# Side-chain swaps in a minibinder against a chalcone isomerase domain protein

A loop tryptophan, surrounded by other aromatic residues, is the most distinctive feature of the site studied here. The target is a chalcone isomerase domain-containing protein from Burkholderiales, and the binder is a 64-residue minibinder. All structures and binding outcomes described here are computational predictions, and none comes from an assay.

Target sequence: MTTRRTALTYVMHAALVSGAGGLAVEAHANTSAAAPGFVRTLLRGTPRLIGQHRFTYWGFEVYDASLWASAAFAPEDWAKQTLMLELRYLRDFKGTDIAQRSIDEMQGQRALTTNQKQNWAGVLQTLIPNVRNGERITGVYAPDKGMQLWHQDRALGEVTDTELAQRFFGIWLAPETSQRQLRQQLLAGAQL

Starting binder sequence: QMSPLGLFFFRLILAALAKADSDDDDDDDDDDGFFLNKKEAKRFRKKYQRYLNGDKSAFEELEQ

Predicted structure:
Amino acid sequence: MTTRRTALTYVMHAALVSGAGGLAVEAHANTSAAAPGFVRTLLRGTPRLIGQHRFTYWGFEVYDASLWASAAFAPEDWAKQTLMLELRYLRDFKGTDIAQRSIDEMQGQRALTTNQKQNWAGVLQTLIPNVRNGERITGVYAPDKGMQLWHQDRALGEVTDTELAQRFFGIWLAPETSQRQLRQQLLAGAQL
Amino acid sequence: QMSPLGLFFFRLILAALAKADSDDDDDDDDDDGFFLNKKEAKRFRKKYQRYLNGDKSAFEELEQ
């Protein structure tokens, strides 16, 4: 009972992006295939839900992840395409822990230089806030421009370091990810 | 023998347990801790103690 009401509440918060002017809230009776209005504003056109997966570890439900992109999205070239990843957290996390975990995953996929590790940790720690159960962090990735992050409907800032942006989204989307099932499910609706 | 992701979550659990131990007995509804609230931390502590005492079923998801 509580999970469905909680999910509906958070979907409504996601749909209330106030900065877009005339923002529409999209709702579907059986599926959430249509992007929230906030997503449409950021991705231009009619983005599709490519894949969605609840990340669970040791029996803890950590977050629901959703990947949105164009209908032409090609997963083998994800790093060259504009996309949006939404994480709706199911537990409370410190922003510093999220940032540290992000750096550790990047390091495990491909070693970072000492300067990259220090600089990117600082950027992510500044950018990523504490999150509570039900809150969302949304990232829009644009390969030639970097990334923008949002917490709920609040812009957290922009990262113009395109290598950091690519490595950050690579946490979920790169073949080298430590979480193969999560990647597979996020990419499940893409063209083969 | 714990994966890096396992170490990450284990450290979060340890921090939640430490916070549950350091707070007053004000068991208010809104535990401001992270990852586990105070009730969850106490329940996890009981399961972990059973595991250490030989009941391996207490954490079946941790045993592969």

The tryptophan is target Trp58, which forms an aromatic surface with Phe55, Tyr57, Phe60 and Phe93. The target's Arg91, Asp92, Asp97 and Arg101 add charge to the site. In the starting model, binder helix 1 lies across the aromatic residues, and the loop after it runs along target residues 91 to 94. Each round applies swaps chosen by a script to the baseline, the best design up to that point.

## Round 1: F10W+L12Y+F44L

F10W+L12Y+F44L scores far below the starting design. Before the swaps, Phe10 in binder helix 1 rests on target Trp58, Leu12 lies against target Phe93 and Asp97, and Phe44 in helix 2 grazes target Phe60. The variant has no reliable predicted placement. Two larger side chains may crowd helix 1, but their effect cannot be separated from the loss of the ring at position 44.

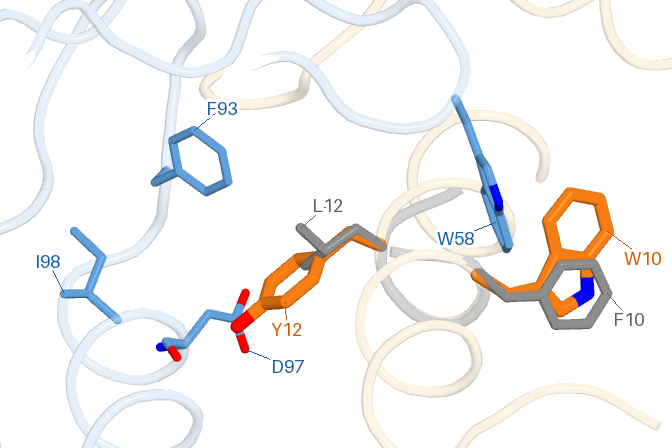
L12Y and F10W are overlaid on the earlier pose near target Trp58, Phe93 and Asp97, with old side chains gray, new ones orange and target residues blue. Each close-up shows one of several predicted models, with close polar atoms joined by dashes; only those that persist from model to model count as bonds in the text.

## Round 2: F8Y+F35W

F8Y+F35W is predicted to be strongly deleterious. Binder Phe8, in helix 1, contacts target Phe93, Asp97 and Arg101. In the binder loop, Phe35 sits among target Phe60, Arg91 and Phe93, and its backbone hydrogen-bonds to Arg91 and Asp92. Both replacements are aromatic, yet no dependable complex emerges, which suggests that the added hydroxyl, the larger ring or both fit poorly.

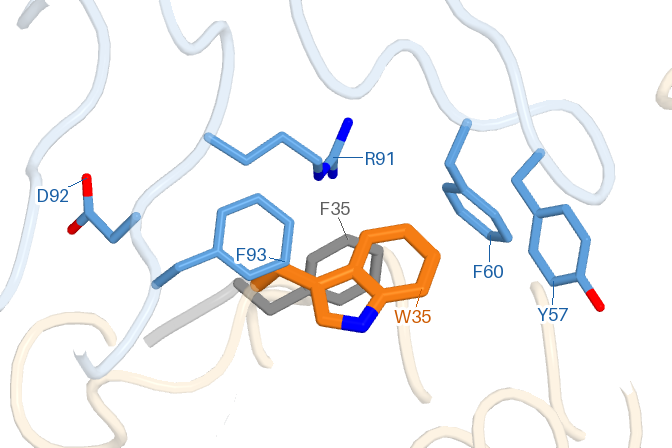
F35W is shown with target Phe60, Arg91, Asp92 and Phe93.

## Round 3: G6R+L36M

G6R+L36M is predicted to be neutral, and the baseline stays. Gly6 in binder helix 1 makes a backbone hydrogen bond to target Tyr57, whereas Arg6 lies against Tyr57 and Trp58. Met36 keeps the loop leucine's contact with target Phe60. The binder also shifts, separating its Met2, Ser3 and Leu12 from target Trp58, Tyr57 and Asp97, respectively. Arginine often packs well against aromatic rings, but here the gains and losses appear to cancel.

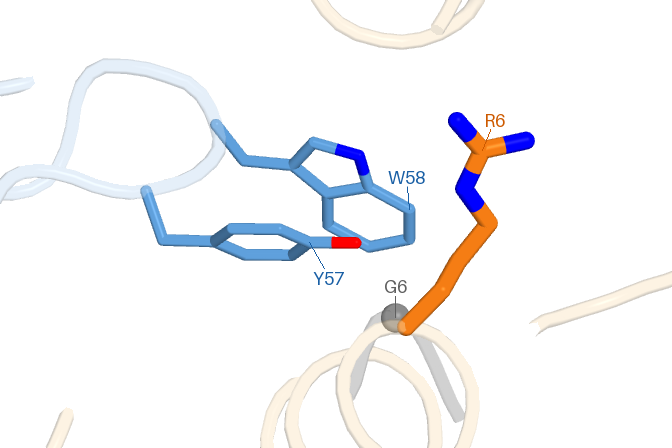
G6R appears beside target Tyr57 and Trp58.

## Round 4: F8M+I13M

F8M+I13M is markedly inferior by the score. Both positions belong to binder helix 1, where Phe8 meets target Phe93, Asp97 and Arg101, and Ile13 spans target Trp58 and Phe60. The variant cannot be placed with confidence. Methionine is hydrophobic but more flexible than either original residue, so shape may matter at one or both positions.

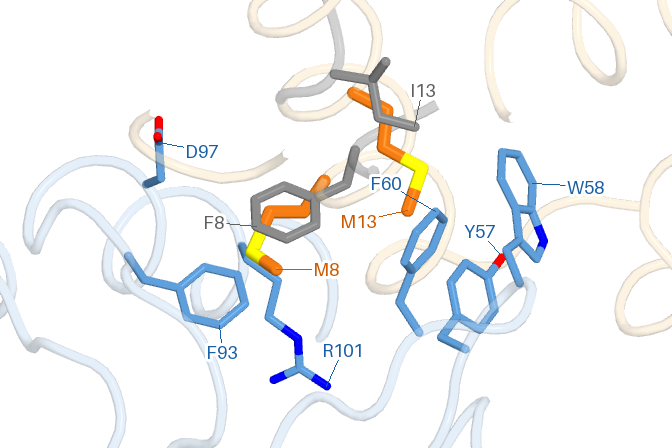
F8M and I13M are drawn with target Trp58, Phe60, Phe93, Asp97 and Arg101.

## Round 5: L36H+E40R

L36H+E40R is computed to be highly unfavorable. In the baseline, binder loop residue Leu36 touches target Phe60, and Glu40 in helix 2 forms a salt bridge with target Arg91. The variant's position is uncertain. Reversing the charge would set one arginine against another, and histidine would make a hydrophobic contact more polar, so either swap could be responsible.

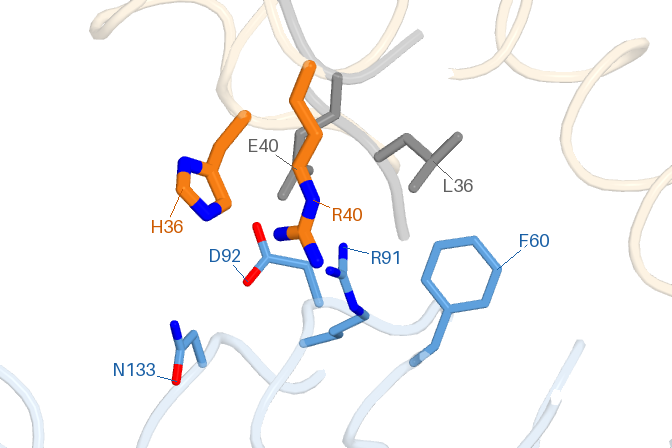
E40R and L36H are overlaid on the earlier pose near target Phe60, Arg91 and Asp92.

## Round 6: F9L+I13F

With F9L+I13F, the design scores far below the baseline. Binder Phe9 occupies the middle of the helix 1 interface, reaching target Tyr57, Trp58, Val62 and Phe93, and Ile13 follows one turn later. No trustworthy arrangement is predicted after the swaps. Leucine may underfill the aromatic cluster, while phenylalanine at position 13 may be too bulky beside target Trp58 and Phe60.

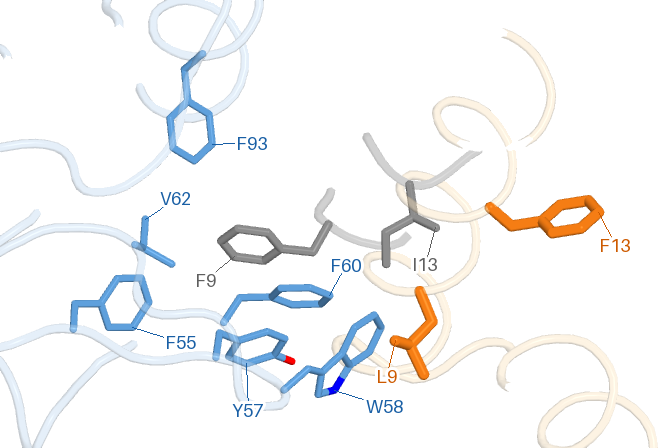
F9L and I13F are superimposed on the earlier pose among target Tyr57, Trp58, Phe60, Val62 and Phe93.

## Round 7: E40H+L62F

E40H+L62F is predicted to be severely deleterious. It removes the binder carboxylate that pairs with target Arg91 and enlarges Leu62, the helix 3 residue resting on target Trp58. The new contacts cannot be resolved. As in round 5, loss of the salt bridge is a plausible cause, although neither round tests it alone.

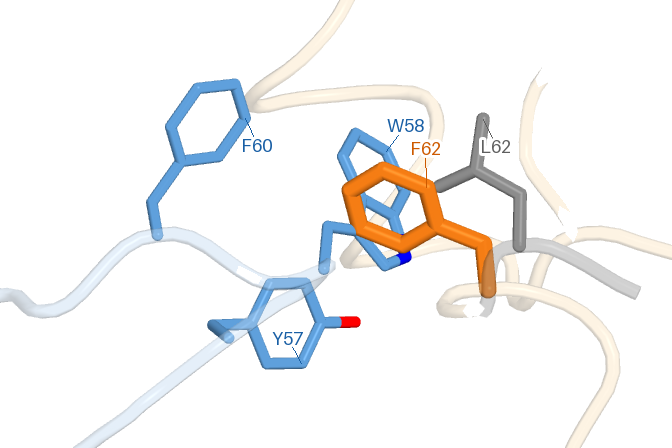
L62F is laid onto the earlier pose beside target Tyr57, Trp58 and Phe60.

## Round 8: F8Q+E61T

By the score, F8Q+E61T is far inferior to the baseline. Binder Glu61, in helix 3, has no persistent contact with the target, whereas Phe8 lies against target Phe93, Asp97 and Arg101. The variant lacks a well-defined pose. Exchanging the ring for a polar amide is the likelier cause, though threonine could also weaken helix 3.

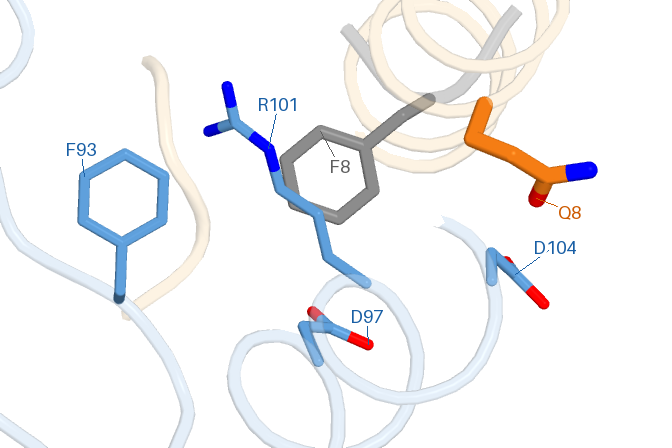
F8Q is shown with target Phe93, Asp97, Arg101 and Asp104.

## Round 9: F8E+I13V

F8E+I13V is computed to be strongly unfavorable. A glutamate at binder position 8 could in principle pair with target Arg101, but no reliable complex supports that pairing. Charge probably cannot replace the broad packing surface of the phenyl ring. The accompanying swap trims one carbon from the side chain facing target Trp58 and Phe60, and its own effect is not isolated.

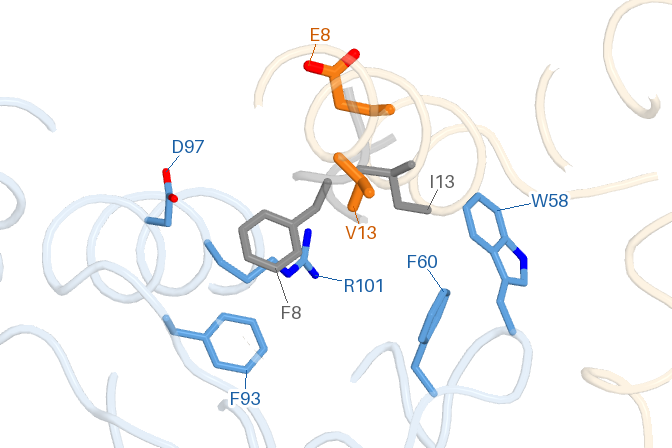
F8E and I13V are overlaid on the earlier pose with target Trp58, Phe60, Phe93 and Arg101.

## Round 10: L5Q+F8Q

L5Q+F8Q scores far below the baseline, which is still the starting design. Leu5, near the beginning of binder helix 1, contacts target Phe55, Tyr57, Arg101 and Gln179, and it shares Arg101 with binder Phe8. The variant finds no convincing position. Two glutamines make this hydrophobic face polar, which would be expected to raise the cost of burying it.

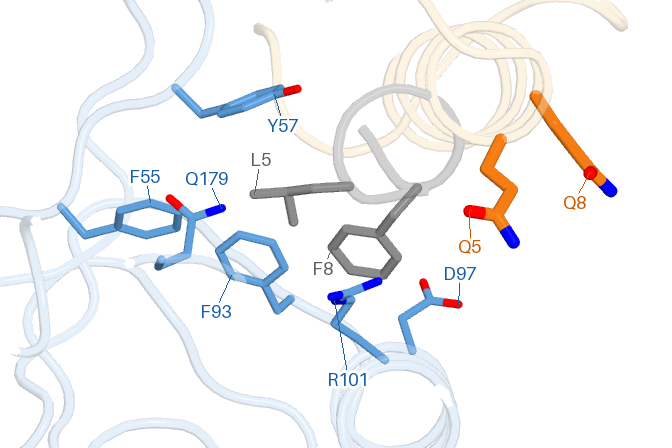
L5Q and F8Q are laid onto the earlier pose near target Phe55, Tyr57, Phe93 and Arg101.

## Round 11: F10Y+D32G

F10Y+D32G scores above the baseline, and both swaps are carried forward. The pose shifts, with binder Tyr10 resting on target Trp58 as Phe10 did. In the binder loop, Asp32 only brushes target Arg132, and Gly32 has no lasting contact. These contacts do not explain the gain. The added hydroxyl or a more flexible, less acidic loop might contribute.

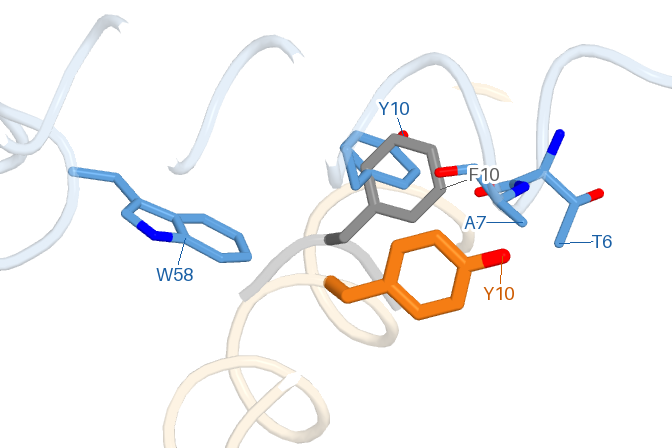
F10Y is shown near the target's Thr6, Ala7, Tyr10 and Trp58, with the earlier binder laid onto the variant's pose.

## Round 12: P4S+D31E+G33A

P4S+D31E+G33A is far inferior to the new baseline by the score. Pro4 in binder helix 1 lightly touches target Arg101. In the binder loop, Asp31 has no stable partner and Gly33 skims target Asp92 and Arg132. Such marginal contacts do not account for the variant's uncertain placement. Replacing proline and glycine alters backbone freedom, which may matter in this particular baseline.

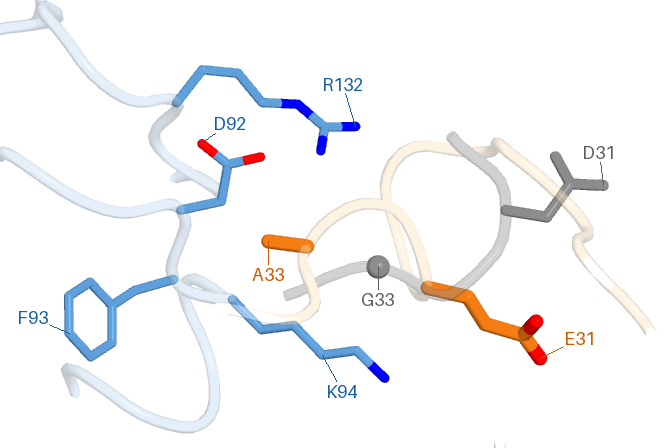
G33A and D31E appear with target Asp92, Phe93, Lys94 and Arg132.

## Round 13: Y10T+F44S+F59Q

Y10T+F44S+F59Q is predicted to be highly deleterious. Each binder helix loses a ring: Tyr10 lies on target Trp58, Phe44 grazes target Phe60, and Phe59 has no consistent target contact. No dependable pose results. The smaller polar residues may uncover Trp58, loosen the packing between the binder's helices, or both.

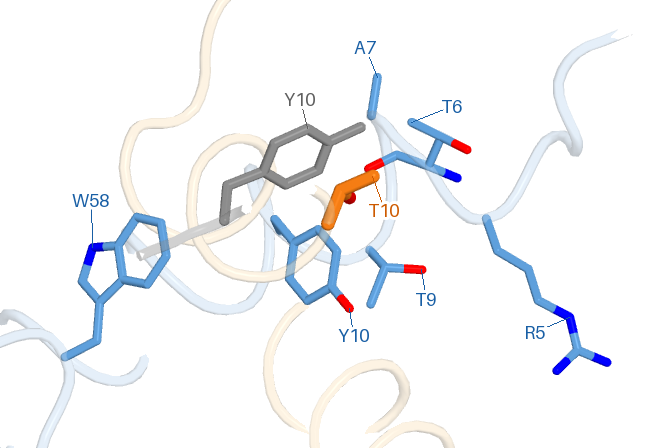
Y10T is overlaid on the earlier pose near the target's Thr6, Ala7, Tyr10 and Trp58.

## Round 14: L5Y+I13L+D30W

L5Y+I13L+D30W is computed to be very unfavorable. Binder Leu5 and Ile13 contact the aromatic surface from different turns of helix 1, while loop residue Asp30 has no steady partner. The variant's geometry is unresolved. Tyrosine may be too large for the space by target Phe55 and Tyr57, although altered branching at position 13 or a bulky loop residue could also interfere.

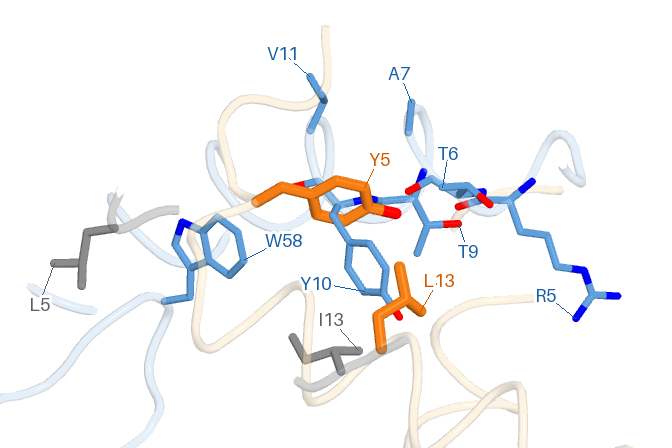
L5Y and I13L are superimposed on the earlier pose with the target's Arg5, Tyr10, Val11 and Trp58.

## Round 15: I13V+D30N+F35R

I13V+D30N+F35R is far superior by the score and becomes the baseline. In the binder loop, Arg35 gives up the packing of Phe35 and its backbone bond to target Asp92. It keeps the backbone hydrogen bond to target Arg91 and forms a salt bridge with Asp92. Binder Val13 retains target Phe60 but no longer reaches Trp58, and Asn30, like Asp30, makes no sustained contact.

The pose shifts, bringing binder Phe9 and Phe34 onto target Phe60, and Phe34 onto Arg91 as well. Binder Leu5, Phe8 and Phe9 lose touch with target Gln179, Phe93 and Val62, respectively. One reading is that Phe34 takes over the aromatic role while Arg35 adds a complementary charge, although no swap is tested alone. The presence of I13V here suggests that F8E was the main liability in round 9, but the backgrounds differ.

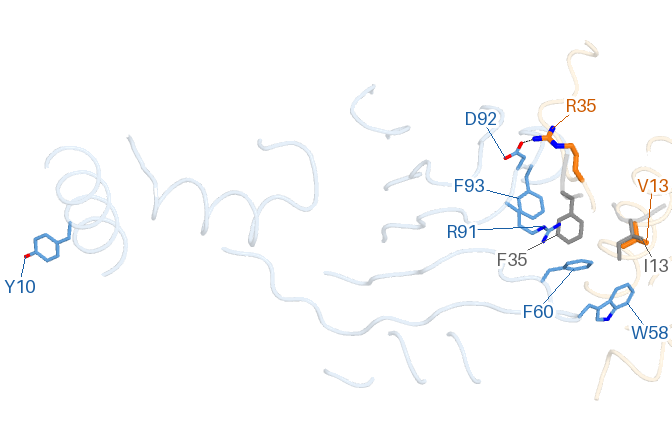
F35R and I13V are drawn with target Trp58, Phe60, Arg91, Asp92 and Phe93.

## Round 16: P4S+D31E+G33A

P4S+D31E+G33A is predicted to be neutral on this baseline and is not retained. All three original residues touch the target only lightly. Binder Ser4 now hydrogen-bonds to target Arg101, and Glu31 makes a backbone hydrogen bond to target Asn130 and a salt bridge with Arg132, while Ala33 stays peripheral. Binder Gly32 gains backbone bonds to target Phe93 and Lys94, and Leu5 regains target Gln179, but binder Phe34 loses its backbone bond to target Asp92.

The added polar contacts may do little more than repay the cost of displacing water. The same swaps score far below the baseline in round 12, so their effect depends on the surrounding design.

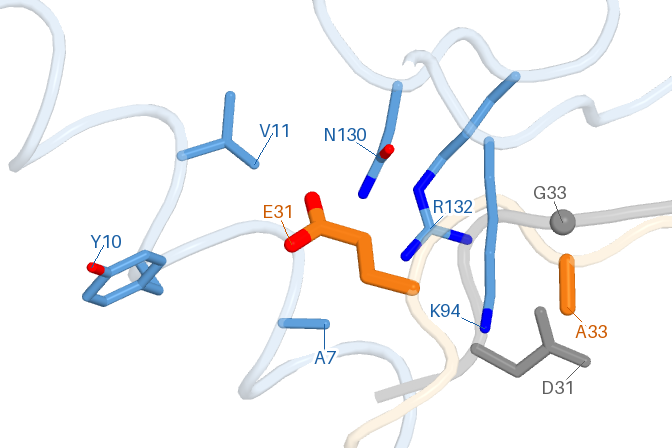
D31E and G33A are shown near target Lys94, Asn130 and Arg132, with the earlier binder laid onto the variant's pose.

## Round 17: Y10R+R43E+F44L

Y10R+R43E+F44L scores far below the baseline. All three binder positions border target Trp58: Tyr10 rests on it, Arg43 in helix 2 brushes it, and Phe44 now lies against both it and Phe60. The variant cannot be positioned reliably. Losing two rings around the tryptophan is a reasonable explanation, though the charge reversal may contribute.

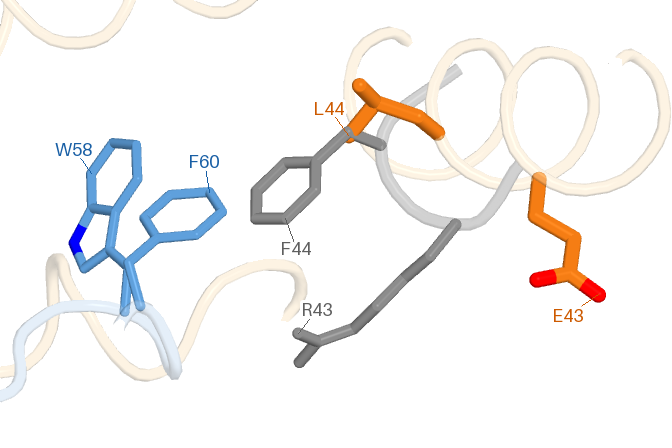
F44L and R43E are overlaid on the earlier pose beside target Trp58 and Phe60.

## Round 18: P4S+D31E

P4S+D31E scores about level with the baseline, which is kept. Binder Ser4 again turns a glancing contact with target Arg101 into a hydrogen bond. Loop residue Glu31 only skims target Lys94 and Asn130, much as Asp31 skims Lys94. Comparison with round 16 suggests that G33A rearranges the loop's contacts with little effect on predicted binding.

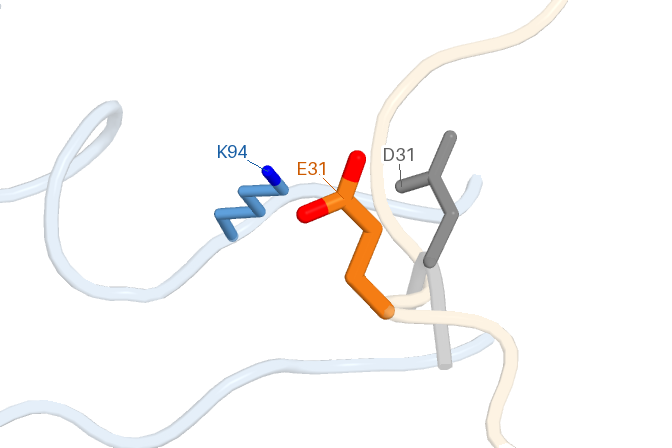
D31E appears beside target Lys94.

## The design with F10Y+I13V+D30N+D32G+F35R

The best design overall comes from round 15 and includes the swaps from round 11. It scores far above the starting design, and its interface is predicted with confidence.

Final binder sequence: QMSPLGLFFYRLVLAALAKADSDDDDDDDNDGGFRLNKKEAKRFRKKYQRYLNGDKSAFEELEQ

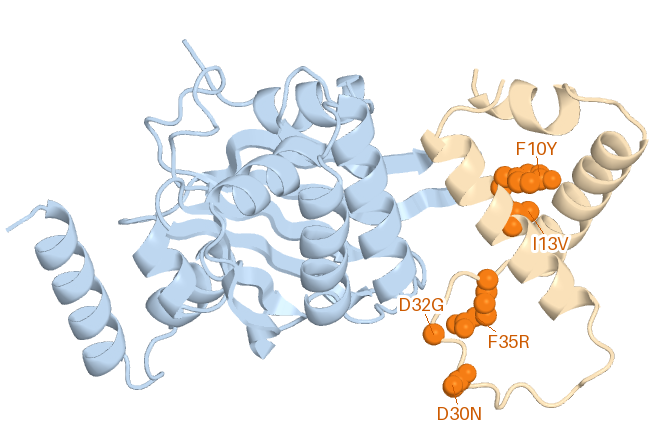
The whole final complex shows the target in pale blue and the binder in pale orange, with side chains that differ from the start as orange spheres.

## What the target wants from a binder

The predictions favor a hydrophobic helix face over target Tyr57, Trp58, Phe60 and Phe93. Binder Phe9 reaches all four, flanked by aliphatic Leu5, Leu12 and Val13, while Phe8 lies against target Asp97 and Arg101. Binder Tyr10, Phe44 and Phe59 surround Trp58 with rings, helped by Met2 and Leu62. Binder Ser3, Glu63 and the Gly6 backbone hydrogen-bond to target Tyr57.

Beside this surface, the favored arrangement combines packing with paired charges. Binder Phe34 and Leu36 cover target Phe60, binder Arg35 pairs with target Asp92, and binder Glu40 pairs with target Arg91. Extra polar contacts from positions 4 and 31 bring no clear predicted gain.

The predictions disfavor variants that replace binder Leu5, Phe8, Phe9 or Phe44, remove the acid at position 40, or put tryptophan, threonine or arginine at position 10. Because every round combines swaps, these preferences are inferences about individual positions, and they may change when the pose moves.